Engineer: The site on this phage envelope protein from Legionella is mostly β-strand, with aromatic and aliphatic side chains lying among charged ones. A binder has to cover the greasy patches without leaving nearby charges cut off from both water and a partner.

The target is: MIDAINTIKASLKKCYENDSDFLEHVNKIAAVGVKAYKVNLRNKSITYYFTDDSIHQEELLMPMAFRFGEFDQQKLANALEEVQKKIITYPEFLERITIAGINRYGVFIDEAKVIYYGERGSVTEYFPLSRKHG

The starting design, a helical minibinder of 93 residues, is: DEALEKLRIALGSLLQSVEKSDPVDPDDLAEISRILDTFGSEAAREARKYLNQFIAIYRKYGTSDKVGKARLEYLIDRMESFYADLEAERAAQ

This is the structural model for those sequences.
């Protein structure tokens, strides 16, 4: 548990510093037993759920509070493309999806999917599995 | 769709109660259960598995325990993960 938490913290720090991306983070945390995590933009937290049902919560470091916009799938899609192409940083991505009306998102590693939740809808994205098991 | 909107409202109310460490309104649980019963799809059956786990965890730990609270939030997120499938099912009808 302590080693897993330290791995999570180190990987997350690299994401904030643009030294790591989403798939790298997922691979690192999966290797230490994380099956899912949730980023909550309303209360600025990240919660990691382990395969043994244990839980670890971190504070989400994001820029100044932003007003949540209306749910907008196109703005979300644009932000996703730009962060994937490294045009924007992870903190900038968090700002952009807040403007797009996303209030939280869940990463379900065991199903290789991410769900972005707005007040009036959601968007499901799938990601490539880099582990040998799905 | 009136059922999907009611499902969204009940899941949102459930999440709000858990996040605030308030007691869960049993009417929200009943509403989610009733609505899921109106769907015949595998997505609805999967969502019901998580509802049953939610009820079991809530009965044991309530909403005031930090770990129990996070487990309840996880189960709500899992139930909501099938919302898109349920929406597609209705749109196809």
């Amino acid at each position: 548990m302590i080693d897993a938490i330290n791995t999570i913290k180190a990987s997350l720090k690299k994401c904030y510093e643009n030294d790591s991306d989403f798939l790298e983070h997922v691979n690192k945390i999966a290797a230490v037993g994380v099956k899912a995590y949730k980023v909550n933009l309303r209360n600025k937290s990240i919660t990691y759920y382990f395969t043994d049902d244990s839980i670890h919560q971190e504070e989400l470091l994001m820029p100044m509070a932003f007003r949540f916009g209306e749910f907008d799938q196109q703005k979300l899609a644009n932000a996703l493309e730009e962060v994937q192409k490294k045009i924007i940083t992870y903190p900038e991505f968090l700002e952009r999806i807040t403007i797009a009306g996303i209030n939280r998102y869940g990463v379900f590693i065991d199903e290789a999917k991410v769900i972005y939740y707005g007040e009036r809808g959601s968007v499901t994205e799938y990601f490539p599995l880099s582990r040998k098991h799905g | 769709d009136e059922a999907l909107e009611k499902l969204r409202i009940a899941l949102g109310s459930l999440l709000q109660s858990v996040e605030k460490s308030d007691p869960v309104d049993p009417d929200d649980l009943a509403e989610i259960s009733r609505i899921l019963d109106t769907f015949g799809s595998e997505a609805a059956r999967e969502a019901r598995k998580y509802l049953n786990q939610f009820i079991a965890i809530y009965r044991k730990y309530g909403t005031s325990d930090k770990v129990g609270k996070a487990r309840l939030e996880y189960l709500i997120d899992r139930m909501e993960s099938f919302y898109a499938d349920l929406e597609a099912e209705r749109a196809a009808q």

Analyst: Every structure and binding effect here is a computational prediction, not a measurement. At the start, the binder's helix 4 lies across the target's Y49, I55, F108 and Y117, with salt bridges to neighbours such as K38 and R104. Helix 1 also reaches the target. Each design is built on the best so far, the baseline, and compared with it.

Engineer: Which direction does binding move with L15→Y/S81→L?

Analyst: Upward, in the prediction, so this becomes the baseline. On helix 4, S81 touches only the target's F108, whereas leucine also reaches E111, K113 and I115, probably burying more nonpolar surface. On helix 1, Y15 keeps the contact with target R104 and adds a hydrogen bond to K38. Either mutation could be responsible.

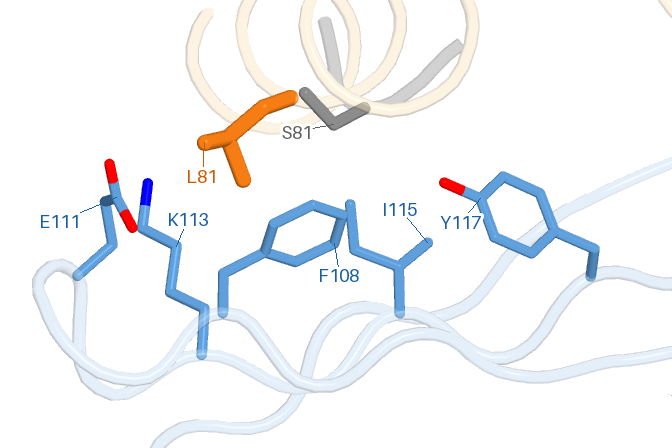
S81→L beside target F108, E111, K113 and I115, with the old side chain gray, the new one orange and target residues blue. In every panel, a dashed line is a polar contact in that particular model; the text goes by what most predictions agree on, which may be fewer bonds.

Engineer: Does A70→V/L81→I, both on helix 4, do anything to binding at all?

Analyst: Yes, it weakens predicted binding. Valine still touches target I55 but loses alanine's backbone hydrogen bond to Y49, while isoleucine keeps much the same neighbours as leucine. Both newcomers branch close to the backbone, which may fit these positions less well.

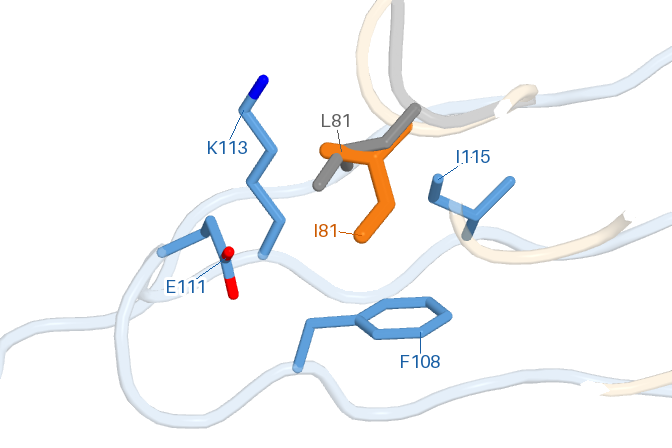
L81→I with target F108, E111, K113 and I115.

Engineer: State how E73→Q, on helix 4, alters the interaction.

Analyst: The modelled interaction is diminished. Glutamate's salt bridge with target K38 becomes a hydrogen bond. Glutamine is nearly the same size but neutral, so the negative charge seems to be what matters.

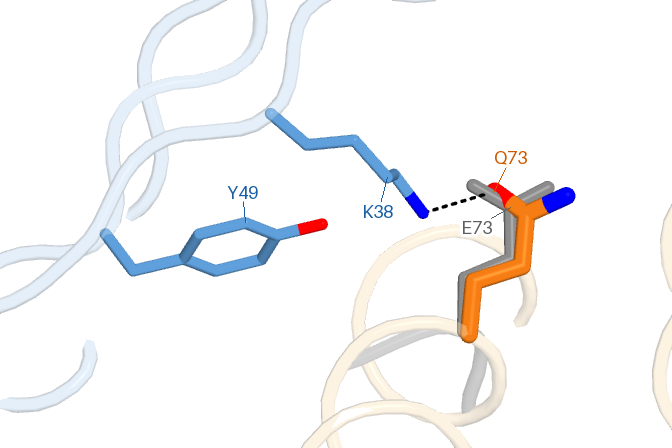
E73→Q with target K38 and Y49.

Engineer: Which way does binding go with A70→I/E73→Q/Y74→L/E80→W, all on helix 4?

Analyst: Sharply downward in the prediction, with no reliable placement of the binder. The mutations repeat the loss of charge opposite target K38, remove the ring lying against K35 and Y49, and add bulk near I55 and Y117. Their separate costs are unknown.

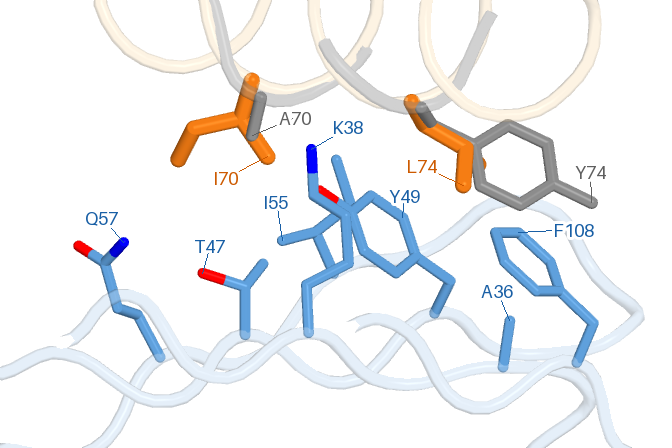
A70→I/Y74→L with target K38, T47, Y49 and I55.

Engineer: Does A70→W/Y74→M/L81→I/D85→L, along the same helix, have any effect?

Analyst: Yes, computed binding weakens, and the binder sits differently. Tryptophan hydrogen-bonds to target Q57, methionine meets I55, and isoleucine lies against A36, Y49 and F108. Binder L85 touches target E111, giving up aspartate's pairing with K113. The new contacts apparently fail to repay the loss of the old arrangement.

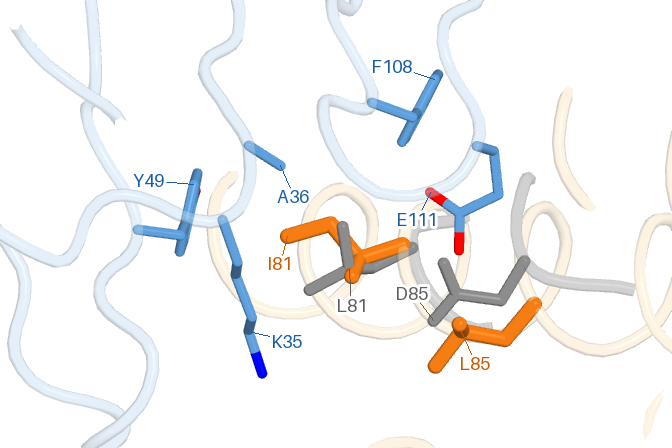
L81→I/D85→L with target A36, Y49, F108 and E111, the old binder laid onto the new pose.

Engineer: How does R8→M/D77→M/L81→E/A84→L alter the interaction?

Analyst: It leaves the predicted interaction about the same, and the baseline stays. On helix 1, residue 8 loses touch with target G121. On helix 4, M77 rests against target K38 and F108 but forfeits aspartate's salt bridges to K38 and R104 and its hydrogen bond to Y117. Binder E81 pairs with target K113, though close to the like-charged E111, and binder L84 reaches target I115 and S122. Gains and losses may cancel.

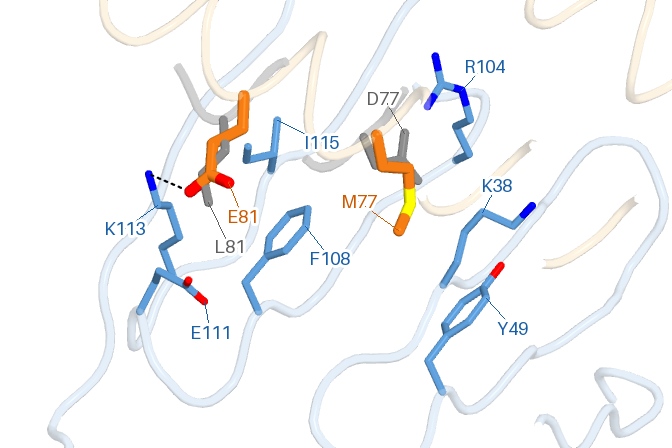
D77→M/L81→E with target K38, R104, F108, E111 and K113.

Engineer: Which direction does binding take with E73→I/R78→M?

Analyst: Steeply downward, as computed, and no bound arrangement is trustworthy. In the baseline, these helix 4 residues pair with target K38 and E111 respectively. Nonpolar replacements cannot form those salt bridges, a likely reason for the drop.

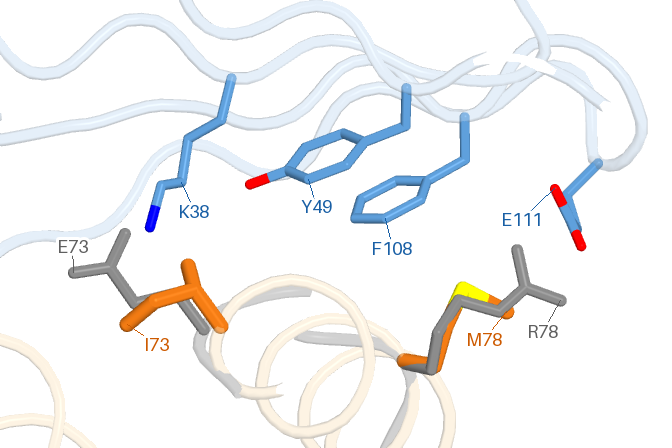
E73→I/R78→M with target K38, Y49, F108 and E111.

Engineer: Does Y74→N/L81→I change binding at all?

Analyst: Yes, it greatly weakens predicted binding, leaving the binder's position uncertain. Small, polar asparagine probably cannot replace tyrosine's broad contact with target K35 and Y49. The isoleucine may add to the cost near target F108.

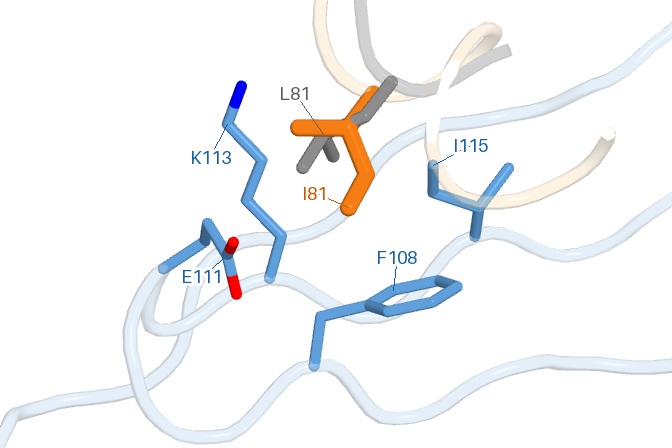
L81→I among target F108, E111, K113 and I115.

Engineer: State what E19→S/R71→F does to the interaction.

Analyst: The modelled interaction is greatly diminished, and the new contacts cannot be read. In the baseline, E19 on helix 1 hydrogen-bonds to target N40, while R71 on helix 4 bonds to the backbone of target D53 and touches I55. Serine may be too short, and phenylalanine's ring cannot donate that bond.

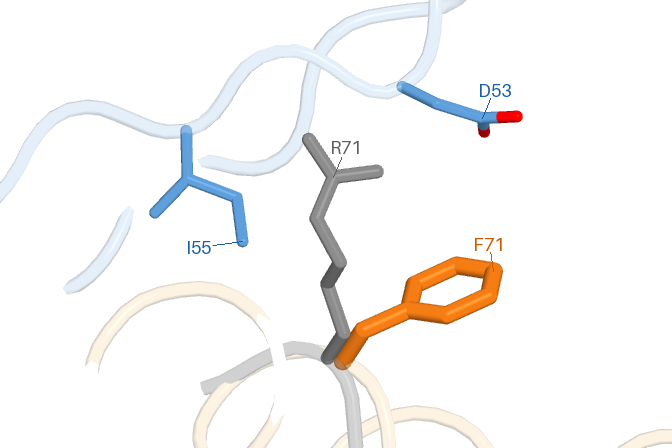
R71→F with target D53 and I55.

Engineer: Where does binding move with E19→Y/D77→W?

Analyst: Far downward in the prediction, without a dependable complex. Binder D77 engages target K38, R104, F108 and Y117, and tryptophan may be too bulky for that space. The tyrosine could also disturb the bond to target N40.

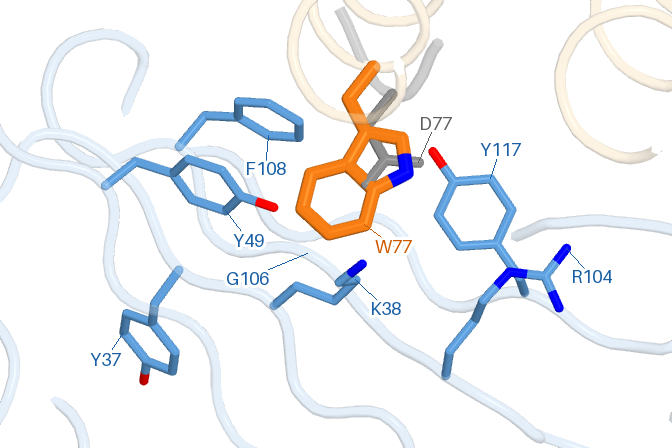
D77→W with target K38, R104, F108 and Y117.

Engineer: Does L75→Q, on helix 4, do anything to binding?

Analyst: Yes, it strengthens predicted binding and joins the baseline. Neither leucine nor glutamine holds a lasting contact with the target, so the contacts do not explain the gain.

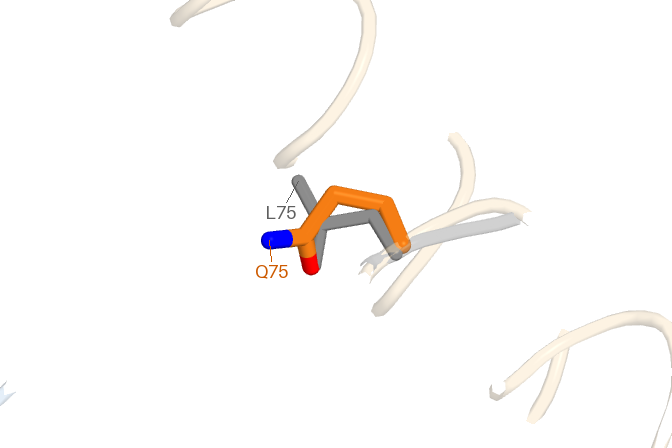
L75→Q, with no target residue near enough to draw.

Engineer: How does E19→Q/K66→F/A70→L/D77→F affect the interaction?

Analyst: The computed interaction is diminished. Binder L70 adds packing against target T47 and I55, and binder F77 meets target Y37, K38, G106 and F108. Residue 66, on helix 4, only grazes target Q57 either way. But residues 19 and 77 lose this baseline's salt bridges to target R42 and K38, which may outweigh the extra packing.

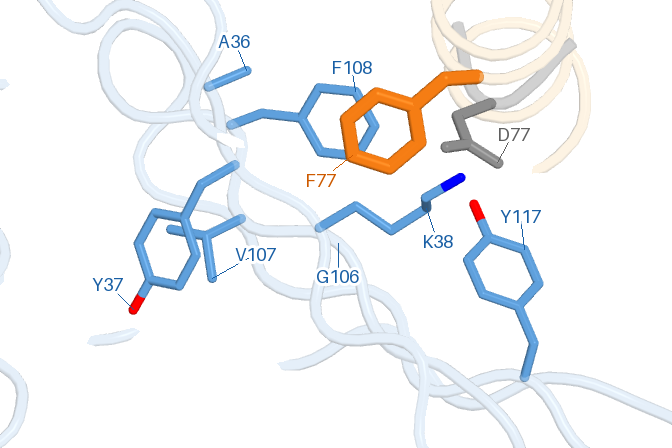
D77→F with target Y37, K38, G106 and F108.

Engineer: Which direction does binding move with R78→Q/E80→D?

Analyst: Downward, as modelled. Arginine lies against target F108 and pairs with E111, while glutamine only brushes them. The aspartate stays against target Y117 and gains a hydrogen bond to it. Losing arginine's reach and charge is a plausible cause, though it is not isolated.

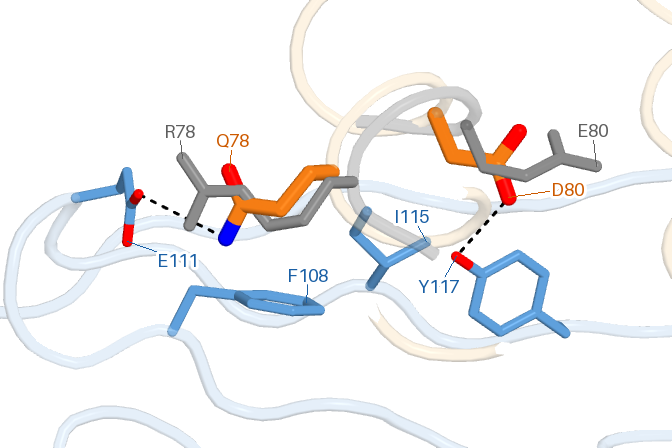
R78→Q/E80→D with target F108, E111, I115 and Y117.

Engineer: Does A70→L/L81→Y make any difference?

Analyst: Yes, predicted binding strengthens, and both mutations enter the baseline. Binder L70 keeps the backbone hydrogen bond to target Y49 and extends to T47 and I55, a sensible setting for a nonpolar side chain. Binder Y81 covers the same target residues as leucine, while binder D77 loses contact with target F108. This design alone cannot divide the credit.

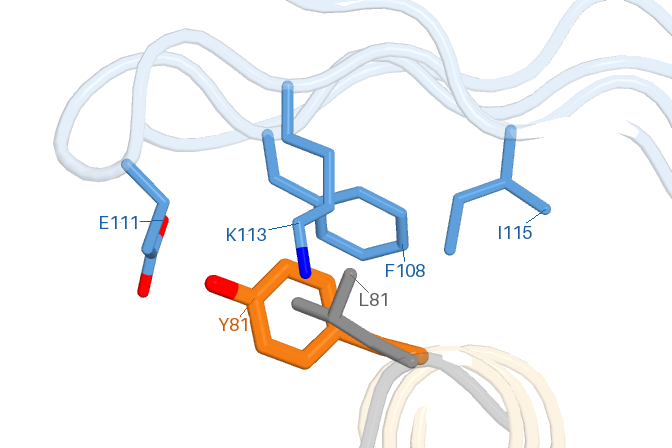
L81→Y with target F108, E111, K113 and I115.

Engineer: State how E73→K/D85→A alters the interaction.

Analyst: The predicted interaction is severely diminished, with no credible placement of the binder. The original acids pair with target K38 and K113. Lysine would put like charge beside K38, and alanine offers K113 no partner.

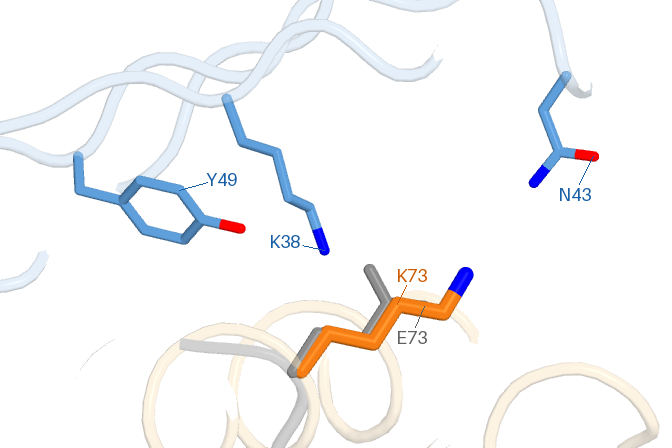
E73→K with target K38, N43 and Y49.

Engineer: Which way does binding move with the reversal Y81→L?

Analyst: Nowhere much; computed binding stays about flat, so the baseline keeps tyrosine. Both side chains cover target F108, E111, K113 and I115. Binder D77 regains target F108 but loses its salt bridge to R104. Since the reversal changes so little, A70→L probably accounts for the gain from A70→L/L81→Y.

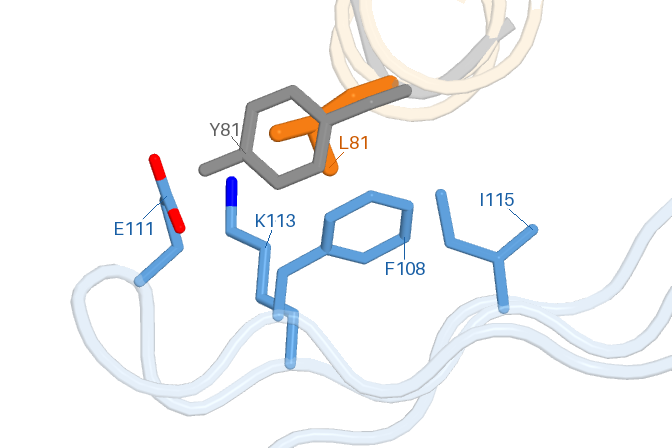
Y81→L with target F108, E111, K113 and I115.

Engineer: Does R8→E do anything to binding at all?

Analyst: Not really; it is predicted to be neutral and is not kept. Where arginine simply touches target R120, glutamate forms a salt bridge with it and hydrogen-bonds to the G121 backbone. Binder E5 also pairs with R120. Ion pairs on this loop may barely repay the water they displace.

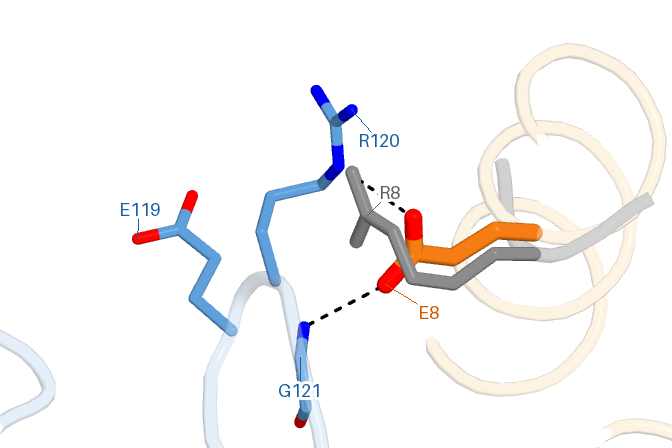
R8→E with target E119, R120 and G121.

Engineer: How does I35→V/E80→Y/Y81→L/A84→I alter the interaction?

Analyst: The modelled interaction is enhanced, making this the baseline. Binder Y80 gives up a salt bridge to target R104 but spreads across I115, Y117 and S122, hydrogen-bonding to the serine. Binder I84 settles against target T124, binder L81 loses touch with target K113, and binder D77 gains contacts with target F108 and Y117. V35, on helix 2, makes no persistent target contact. Broader strand coverage may explain the gain, but no single mutation can be credited.

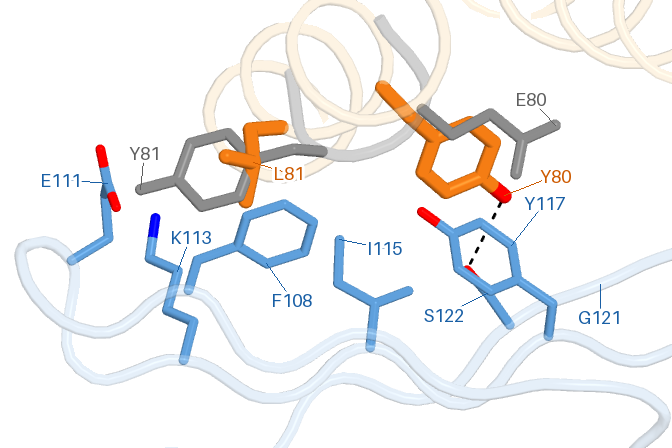
E80→Y/Y81→L with target F108, I115, Y117 and S122.

Engineer: Which design is best overall?

Analyst: That one, predicted to bind far better than the start, with a confidently modelled interface. It carries L15→Y/I35→V/A70→L/L75→Q/E80→Y/S81→L/A84→I.

Its sequence is: DEALEKLRIALGSLYQSVEKSDPVDPDDLAEISRVLDTFGSEAAREARKYLNQFIAIYRKYGTSDKVGKLRLEYQIDRMYLFYIDLEAERAAQ

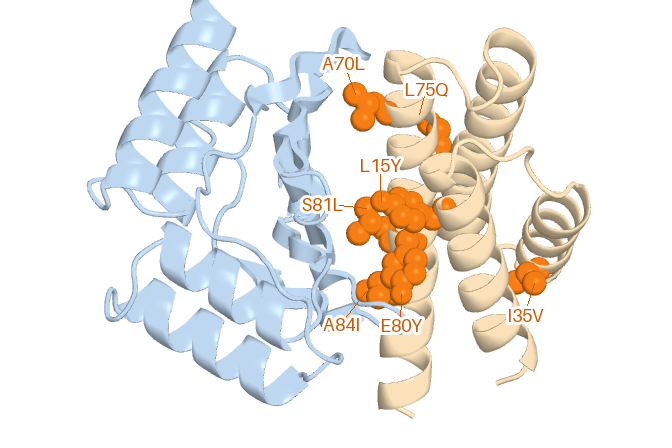
The whole final complex, target pale blue and binder pale orange, with side chains that differ from the start as orange spheres.

Engineer: What does this target want from a binder?

Analyst: The predictions favor a helix 4 that combines packing with matched charges. For packing, they favor leucine at 70 against target T47 and I55, tyrosine at 74 on Y49, and leucine or tyrosine at 81 over F108 and I115. Binder Y80, I84 and helix 1's Y15 are favored only as parts of combinations.

Among charges, the clearest preference is binder E73 opposite target K38. Binder D77, R78 and D85 pair with target R104, E111 and K113, and binder R71 bonds to the target's D53 backbone, though none is changed alone. Glutamine at 75 is favored without a contact to explain it.

The predictions disfavor removing the charge at 73. With less certainty, because other mutations come along, they also disfavor losing the ring at 74 or the arginines at 71 and 78, placing aromatics at 77, and using β-branched side chains at 70 or 81.